# Nanobody substitutions at a helical site on a bacterial phosphohydrolase

How do you bind a surface where charged and greasy side chains sit side by side? This largely helical site on a bacterial phosphohydrolase mixes arginines and carboxylates with tryptophans, leucines and valines. A nanobody (VHH) has to cover the nonpolar patches while compensating any charged group it strips of water.

The target sequence: MTTQRFESALAYAHQVHQGQTRKGTGIPYIAHILGVAAIAMEYGADEDEAIGALLHDAAEDGGGEARLAEIRARFGDAVGDIVLGCSDSLVEDPEDKLPWRERKENYLAHVESATPSVCLVSAADKLHNVRAITRDLREHGDAVWERFQGRRDGTLWYYEAVAHALVRRYWSPLTRDLQREVDELLVLAES

The starting nanobody: QLQLVESGGGLVQPGGSLRLSCEASGSTFGISYMAWYRQAPGKQRELVAWIFDDGPADYADSVKGRFTISRDNAKNTVYLQMNSLRPEDTAIYYCAARKLESFPFSNHWGKGTPVTVSS

Backbone model:
């Protein structure tokens, strides 16, 4: 999985997310991208899936449909399909996005027909996020929820629902481990 | 309101078996996830096993191969078959349930059933 194609995808992801930080933090966004790719590869991702993991937010976070077309041209339609399947919105103007809850409900519905590759990358993304939330909740308490549009209740609802949807669609060691981590978060957040 | 009642705990010798049951009653529509947790004295509550209403299930590594979770959806009941019990399995065992699409999120917990493994 260490081909020149993978190297090109890594450089592309870094360029797309340059200057971006994780919402409400100073953490470079590339840290999330690398973390998701690492998880995906540890759970057996092929090269297309690993590149899809590196690029999974590239279209949603910048350029929408035009970015997706560029990804297909550079890395192929298999990668493009993964990126599309991991996106809950490709709208370029933030004012045209659906409300947060509605976007998450739509994404949950689409998981019911997602491909195995989309499920693998999506589960890796959610696992990386859940681990970060759990760590921050342990260290800083309920202040962590201010970073999320869903706050405490919406965020807990979403992670429970998406883990459940992914487990039902794509039972695997990765979705099993995602469910374990989500269960830990839910118990920790109770109080 | 949803209530969970555990039963089947008790005193057993090492190598023995127990079968725990947890029956959900009251507002049971939509229960998708049921689980067993346990808490030994001085320890944090830990997940033992979970099961969804449509089949997927998993276990903590410490009990894999010895414990089996199952459920009867018509009775809103989850079971834990515990075989080859060891002293380190001694704990209070708690049933947990979640409803699909609950908002705000809430685990529902039973009162627990004690299990003691000693000679």
């Amino acid at each position: 999985m260490t081909t020149q194609r993978f190297e090109s995808a890594l450089a592309y992801a870094h360029q797309v997310h340059q200057g971006q930080t994780r919402k409400g933090t100073g953490i470079p966004y590339i840290a999330h991208i690398l973390g998701v790719a690492a998880i995906a590869m540890e759970y057996g991702a092929d090269e297309d899936e690993a590149i899809g993991a590196l690029l999974h937010d590239a279209a949603e976070d910048g350029g929408g449909e035009a970015r997706l077309a560029e990804i297909r041209a550079r890395f192929g339609d298999a990668v493009g399909d993964i990126v599309l399947g991991c996106s809950d919105s490709l709208v370029e103007d933030p004012e045209d996005k659906l409300p947060w809850r509605e976007r998450k409900e739509n994404y949950l519905a689409h998981v019911e027909s997602a491909t195995p590759s989309v499920c693998l990358v999506s589960a890796a993304d959610k696992l990386h996020n859940v681990r970060a939330i759990t760590r921050d909740l342990r260290e800083h308490g309920d202040a962590v929820w201010e970073r999320f549009q869903g706050r405490r209740d919406g965020t807990l609802w979403y992670y429970e629902a998406v883990a459940h949807a992914l487990v039902r669609r794509y039972w695997s060691p990765l979705t099993r481990d995602l469910q374990r981590e989500v269960d830990e978060l839910l118990v920790l957040a109770e109080s | 309101q949803l209530q969970l009642v555990e039963s089947g705990g008790g005193l057993v010798q090492p190598g023995g078996s127990l079968r725990l049951s947890c029956e959900a009653s009251g507002s049971t529509f939509g229960i998708s996830y049921m689980a067993w947790y346990r808490q030994a004295p001085g320890k944090q509550r830990e997940l033992v096993a979970w099961i969804f209403d449509d089949g997927p299930a998993d276990y903590a590594d410490s009990v894999k191969g010895r414990f089996t979770i199952s459920r009867d959806n018509a009775k809103n009941t989850v079971y834990l078959q515990m075989n080859s019990l060891r002293p380190e399995d001694t704990a209070i065992y708690y049933c947990a349930a979640r409803k699909l699409e609950s908002f705000p999120f809430s685990n529902h917990w039973g009162k627990g059933t004690p299990v003691t493994v000693s000679s």

Each round ranks a variant against the running best, initially the starting nanobody. All structures and outcomes here are computational predictions about the interface, not measurements. Numbering is sequential along each chain and follows no antibody scheme.

## Round 1: Y33K

Binder Y33, in CDR1, lies against target D183 and hydrogen-bonds to it. If we introduce Y33K, we see looser predicted binding, so the starting design stays.

The variant cannot be placed reliably on the target. Lysine could pair with aspartate in principle, but its flexible chain is probably a poor replacement for a hydroxyl held in position by a ring.

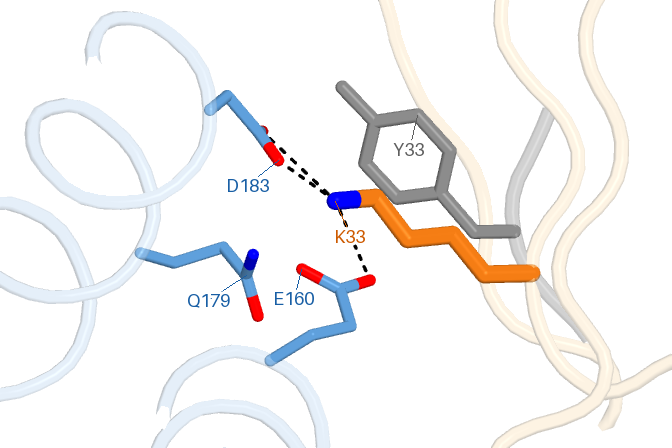
Y33K near target E160, Q179 and D183, with the old side chain gray, the new one orange and target residues blue. Throughout, dashed lines are the polar contacts of just the one model drawn; the text counts only contacts that most of the models share.

## Round 2: S32Y

S32Y enlarges a CDR1 serine that only grazes target H164. The predicted binding call is a large loss, and the running best is unchanged.

No dependable binding geometry emerges, so contacts cannot explain why tyrosine fares badly in this sequence.

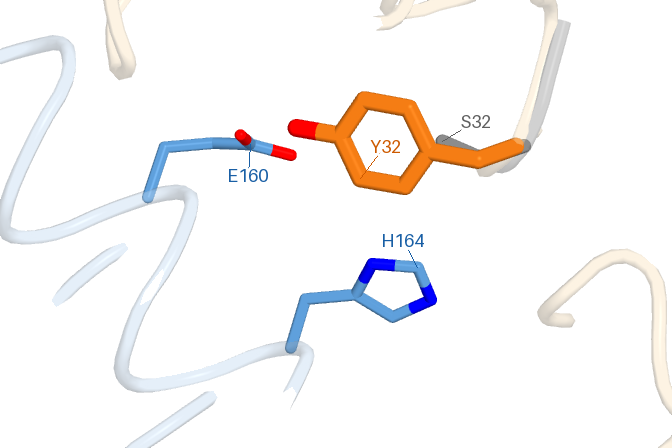
S32Y, laid onto the earlier design's pose, with target E160 and H164.

## Round 3: R98H/L100H

In CDR3, R98 forms a salt bridge with target D183, and L100 brushes target H164. The computed verdict on R98H/L100H is strongly destabilizing for binding, and both substitutions are dropped.

The modelled complex is uncertain. Histidine is shorter than arginine and mostly neutral, so a lost salt bridge is plausible, although L100H may contribute.

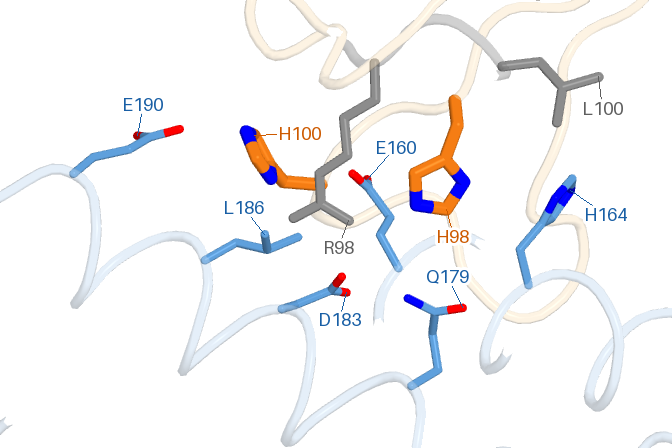
R98H/L100H with target E160, H164, Q179, D183, L186 and E190.

## Round 4: P56K

CDR2 residue P56 rests against target V167 and W171. With P56K, the binder is predicted to bind more strongly, and this becomes the running best.

K56 keeps the W171 contact but leaves V167. Binder D53 gains a salt bridge to target R168, binder F52 trades target Q179 for R168, and binder L47 meets target D183. Binder D54 stops packing against R168, and binder K64 moves away from the like charge of target R180. Lysine makes no salt bridge itself, so the benefit may come from letting the loop resettle without proline.

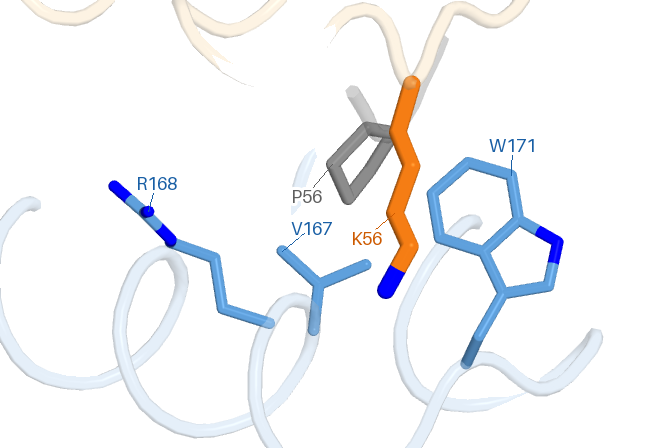
P56K with target V167, R168 and W171.

## Round 5: W50R

W50 in CDR2 lies against target W171 and Q179. If we introduce W50R, we see far looser predicted binding, so tryptophan stays.

There is no trustworthy pose to inspect. Arginine removes an aromatic surface and adds positive charge near target R180, and either could hurt.

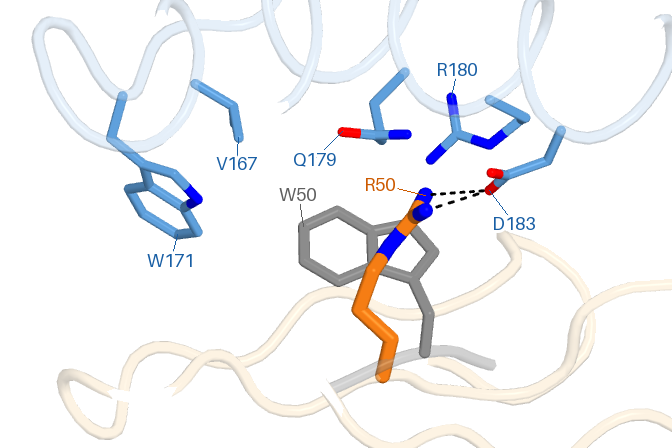
W50R with target V167, W171, Q179, R180 and D183.

## Round 6: Y33L/L100E

Binder Y33 hydrogen-bonds to target D183, while L100 now sits against target E160 and H164. The computed call for Y33L/L100E is a large loss of binding, and the pair is discarded.

The variant's placement is unresolved. Leucine cannot supply the hydrogen bond, and glutamate may repel E160, but this round cannot separate the two effects.

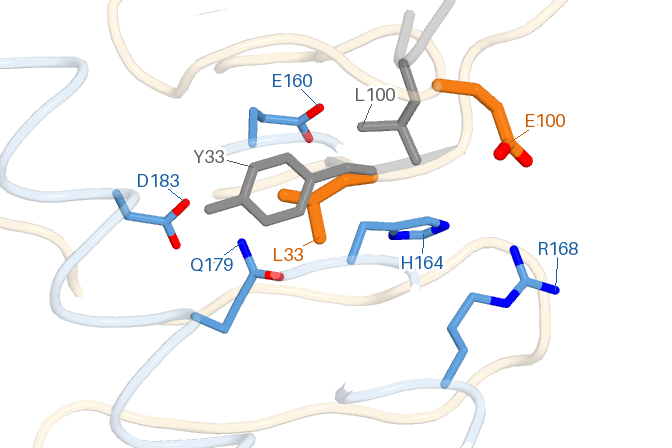
Y33L/L100E, laid onto the earlier design's pose, with target E160, H164, R168, Q179 and D183.

## Round 7: Y33F

Y33F removes only the hydroxyl from the CDR1 tyrosine that bonds to target D183. The predicted verdict is strongly destabilizing for binding, so Y33 remains.

F33 makes just glancing contact with target Q179 and D183. Since the ring is preserved, this is good evidence that the hydroxyl matters, probably both as a partner for the carboxylate and as an anchor for the ring.

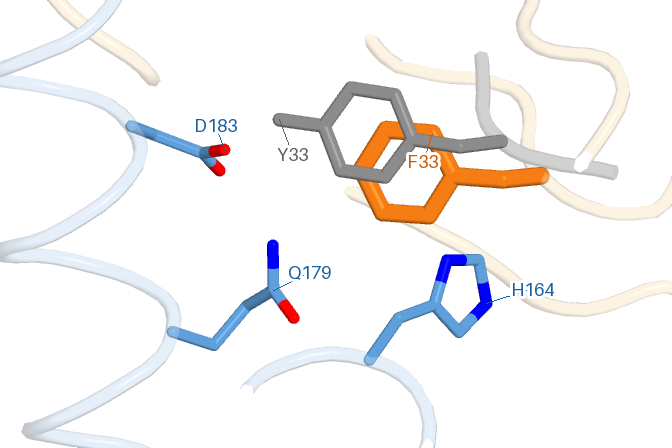
Y33F with target H164, Q179 and D183.

## Round 8: N107S

CDR3 residue N107 leans on target E190, with both backbone and side-chain hydrogen bonds. Edited by N107S, the binder is expected to bind about as strongly, and the running best keeps N107.

S107 still hydrogen-bonds to E190, although binder F103 loses contact with target D153. A smaller polar residue appears sufficient here.

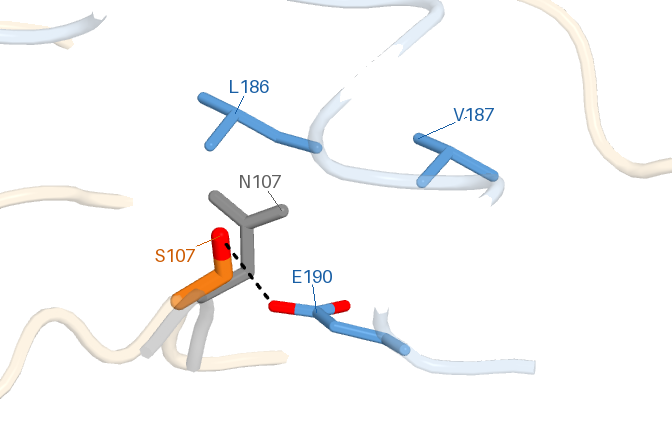
N107S with target L186, V187 and E190.

## Round 9: P104A/S106K

In CDR3, P104 rests on target D153 and S106 skims target E190. If we introduce P104A/S106K, modelled binding is much looser, and neither is kept.

A104 only brushes target W157, K106 finds no consistent partner, and binder F103 loses target D153 and G154. Proline may shape the loop to seat F103, though S106K could share the blame.

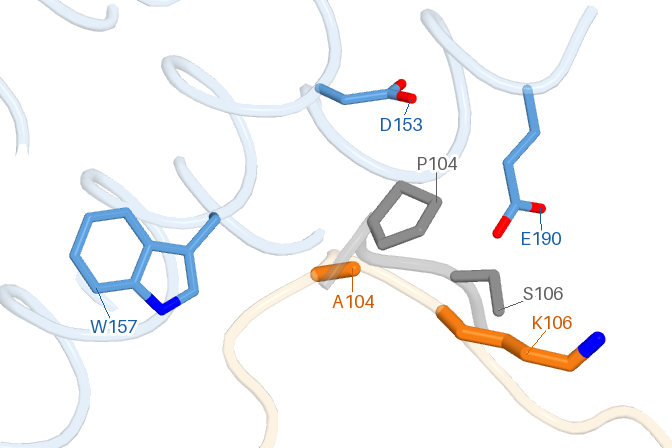
P104A/S106K with target D153, W157 and E190.

## Round 10: S32Y

S32Y now goes into the design carrying P56K, where the CDR1 serine still just grazes target H164. The predicted binding call is a gain, and Y32 joins the running best.

Y32 hydrogen-bonds to target E160 and lies against H164, which binder L100 gives up. Its longer reach probably explains the gain. The same substitution gives a large predicted loss in round 2, and the backgrounds differ only by P56K. That suggests context dependence, although the unreliable earlier pose leaves the mechanism open.

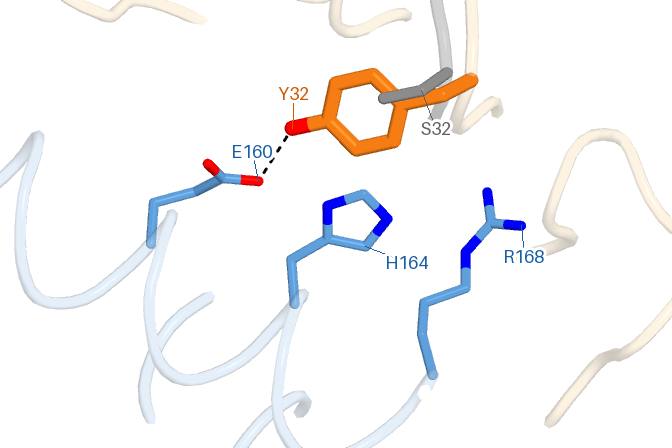
S32Y with target E160, H164 and R168.

## Round 11: W50Y/F105P

W50 in CDR2 contacts target W171 and Q179, while F105 in CDR3 contacts target W157, E160 and L186. The computed verdict on W50Y/F105P is stabilizing for binding, and both are carried forward.

Each new residue keeps those partners, with Y50 adding target R180 and P105 adding target L156. Binder F52 gains target W171 and Q179, while binder L47 leaves target D183. The smaller ring at 50 may give F52 room, and proline may stiffen CDR3, but neither substitution can be credited alone.

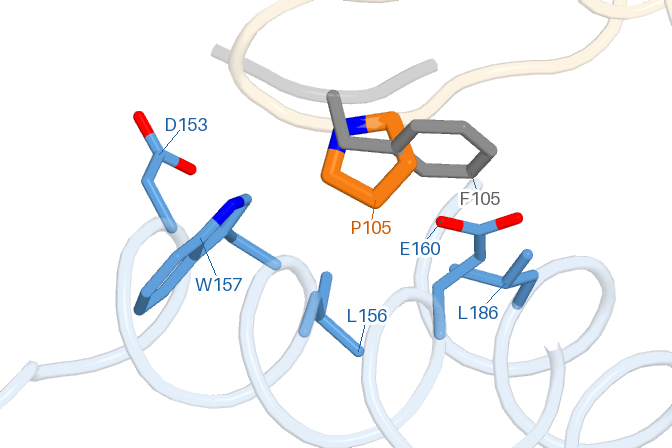
F105P with target D153, L156, W157, E160 and L186.

## Round 12: A57L/R98Y

CDR2 residue A57 scarcely reaches target W171, while CDR3 residue R98 pairs with target D183 and lies along target L186. With A57L/R98Y, the binder is predicted to bind far less strongly, so the running best stands.

No reliable pose results. As in round 3, losing arginine's charge is a likely cause, but crowding from the leucine is also possible.

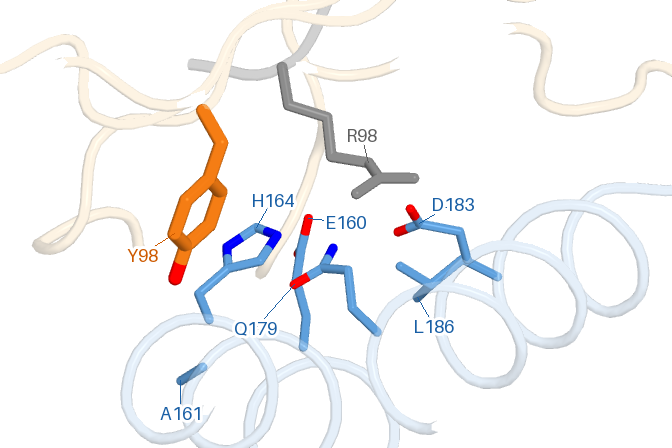
R98Y with target E160, A161, H164, Q179, D183 and L186.

## Round 13: D53A

D53 in CDR2 forms a salt bridge with target R168. If we introduce D53A, we see much looser predicted binding, and aspartate is retained.

The complex is too uncertain to read contacts from. Alanine cannot pair with R168, and the aspartate may also help hold the loop's shape.

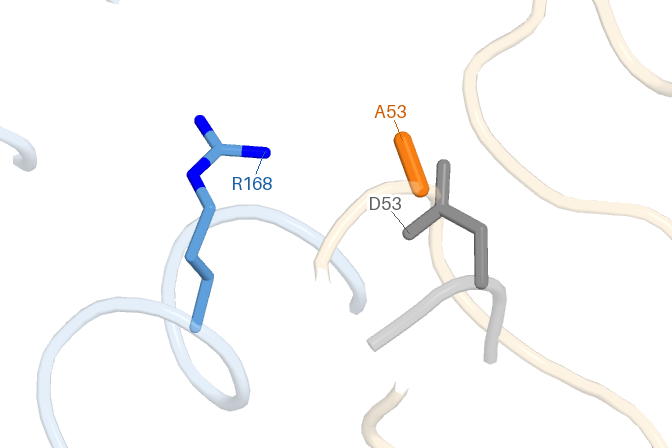
D53A with target R168.

## Round 14: F52N/F103M

CDR2 residue F52 nestles among target H164, V167, R168, W171 and Q179. CDR3 residue F103 covers target R101, D153, G154 and W157. The computed call for F52N/F103M is a large loss of binding, so both phenylalanines stay.

N52 only hydrogen-bonds to Q179, and M103 keeps only W157. Binder P105 loses target L186, although binder Y32 settles against target E160. Reduced aromatic coverage is the likely cause, with each position's share unknown.

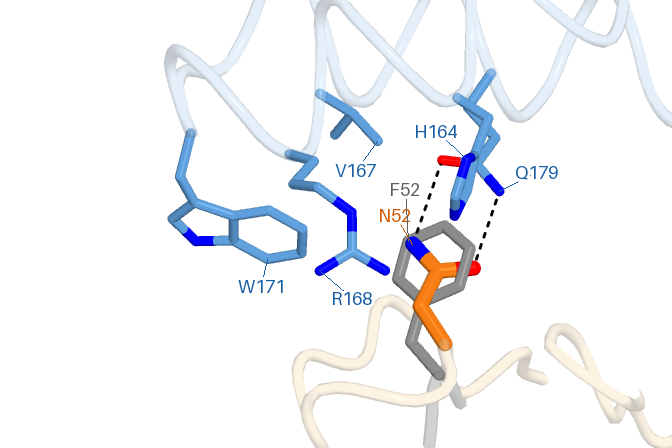
F52N with target H164, V167, R168, W171 and Q179.

## Round 15: F52Y

F52Y adds a hydroxyl to that same CDR2 ring among target H164, V167, R168, W171 and Q179. The predicted verdict is roughly neutral for binding, and F52 is kept.

Y52 holds all those contacts except R168 and adds a hydrogen bond to Q179. Target R168 loses its salt bridges to binder D53 and D54 and pairs with binder E101 instead. These changes plausibly cancel, which also suggests that D53A costs more than its salt bridge alone.

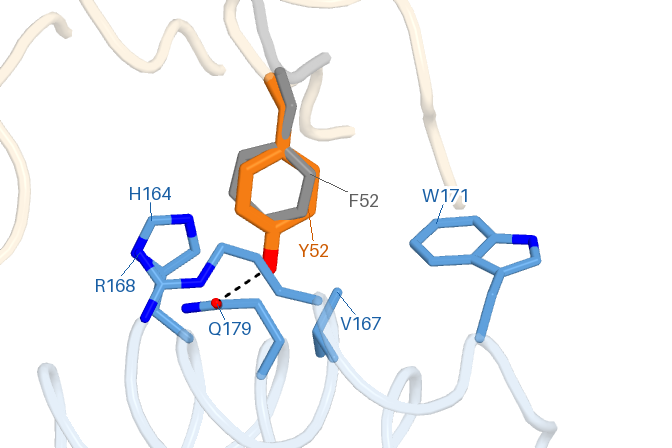
F52Y with target H164, V167, R168, W171 and Q179.

## Round 16: F103H/P105K

In CDR3, F103 covers target R101, D153, G154 and W157, and P105 meets target L156, W157, E160 and L186. Edited by F103H/P105K, the binder is expected to bind far less strongly, and the pair is dropped.

The variant has no convincing placement. Both replacements are more polar, which probably suits the patch around W157 poorly, and losing proline may also loosen the loop.

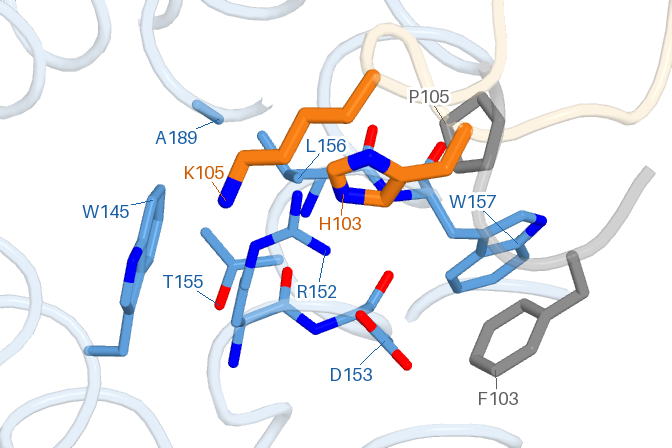
F103H/P105K, laid onto the earlier design's pose, with target residues including D153, L156 and W157.

## Round 17: N107G

CDR3 residue N107 now contacts target E190 through a backbone hydrogen bond. If we introduce N107G, we see looser predicted binding, so asparagine stays.

G107 hardly meets E190. Since serine is tolerated in an earlier background, glycine's flexibility may be what lets this segment slip away.

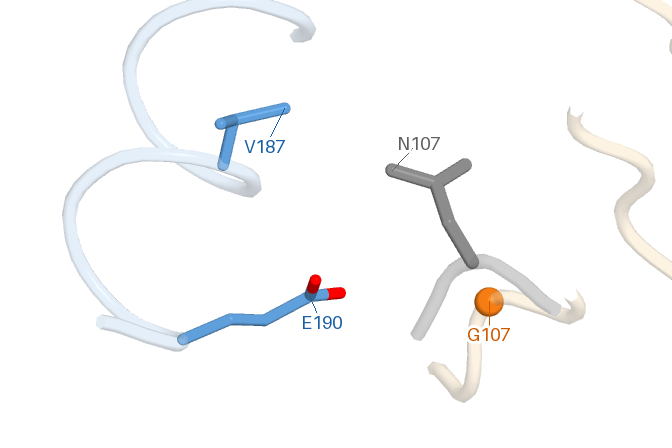
N107G with target V187 and E190.

## What this target wants from a binder

The best design in the series carries S32Y/W50Y/P56K/F105P. It ranks far above the start in predicted binding, and its interface is modelled with confidence.

Its sequence: QLQLVESGGGLVQPGGSLRLSCEASGSTFGIYYMAWYRQAPGKQRELVAYIFDDGKADYADSVKGRFTISRDNAKNTVYLQMNSLRPEDTAIYYCAARKLESFPPSNHWGKGTPVTVSS

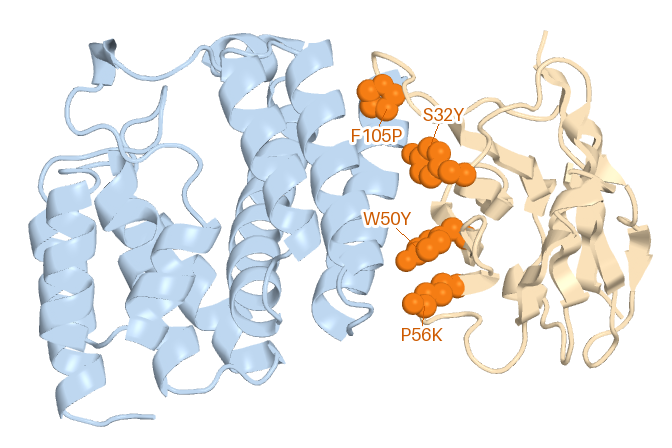
The whole final complex, with the target pale blue, the binder pale orange and side chains that differ from the start as orange spheres.

The predictions favor well-placed partners for the target's charges. Target D183 takes binder Y33 and R98, with the clearest evidence for the Y33 hydroxyl. Target E160 takes binder Y32, which helps only in the background containing K56. Target E190 is served by binder W109 and by asparagine or serine at 107. Among the target's arginines, R168 pairs with binder D53 and D54, and R176 and R180 pair with binder D58, although only D53 is tested.

They also favor rings over the nonpolar patches. Around target W171, that means phenylalanine or tyrosine at binder position 52 and an aromatic at 50, with lysine preferred to proline at 56. Around target W157, it means binder F103, P104 and P105, though the evidence for these, as for Y50, comes from paired substitutions.

The predictions argue against removing the binder's Y33 hydroxyl or D53 carboxylate, and against arginine at 50 or glycine at 107. With less certainty about the individual cause, they also disfavor replacing R98 or making the CDR3 tip more polar.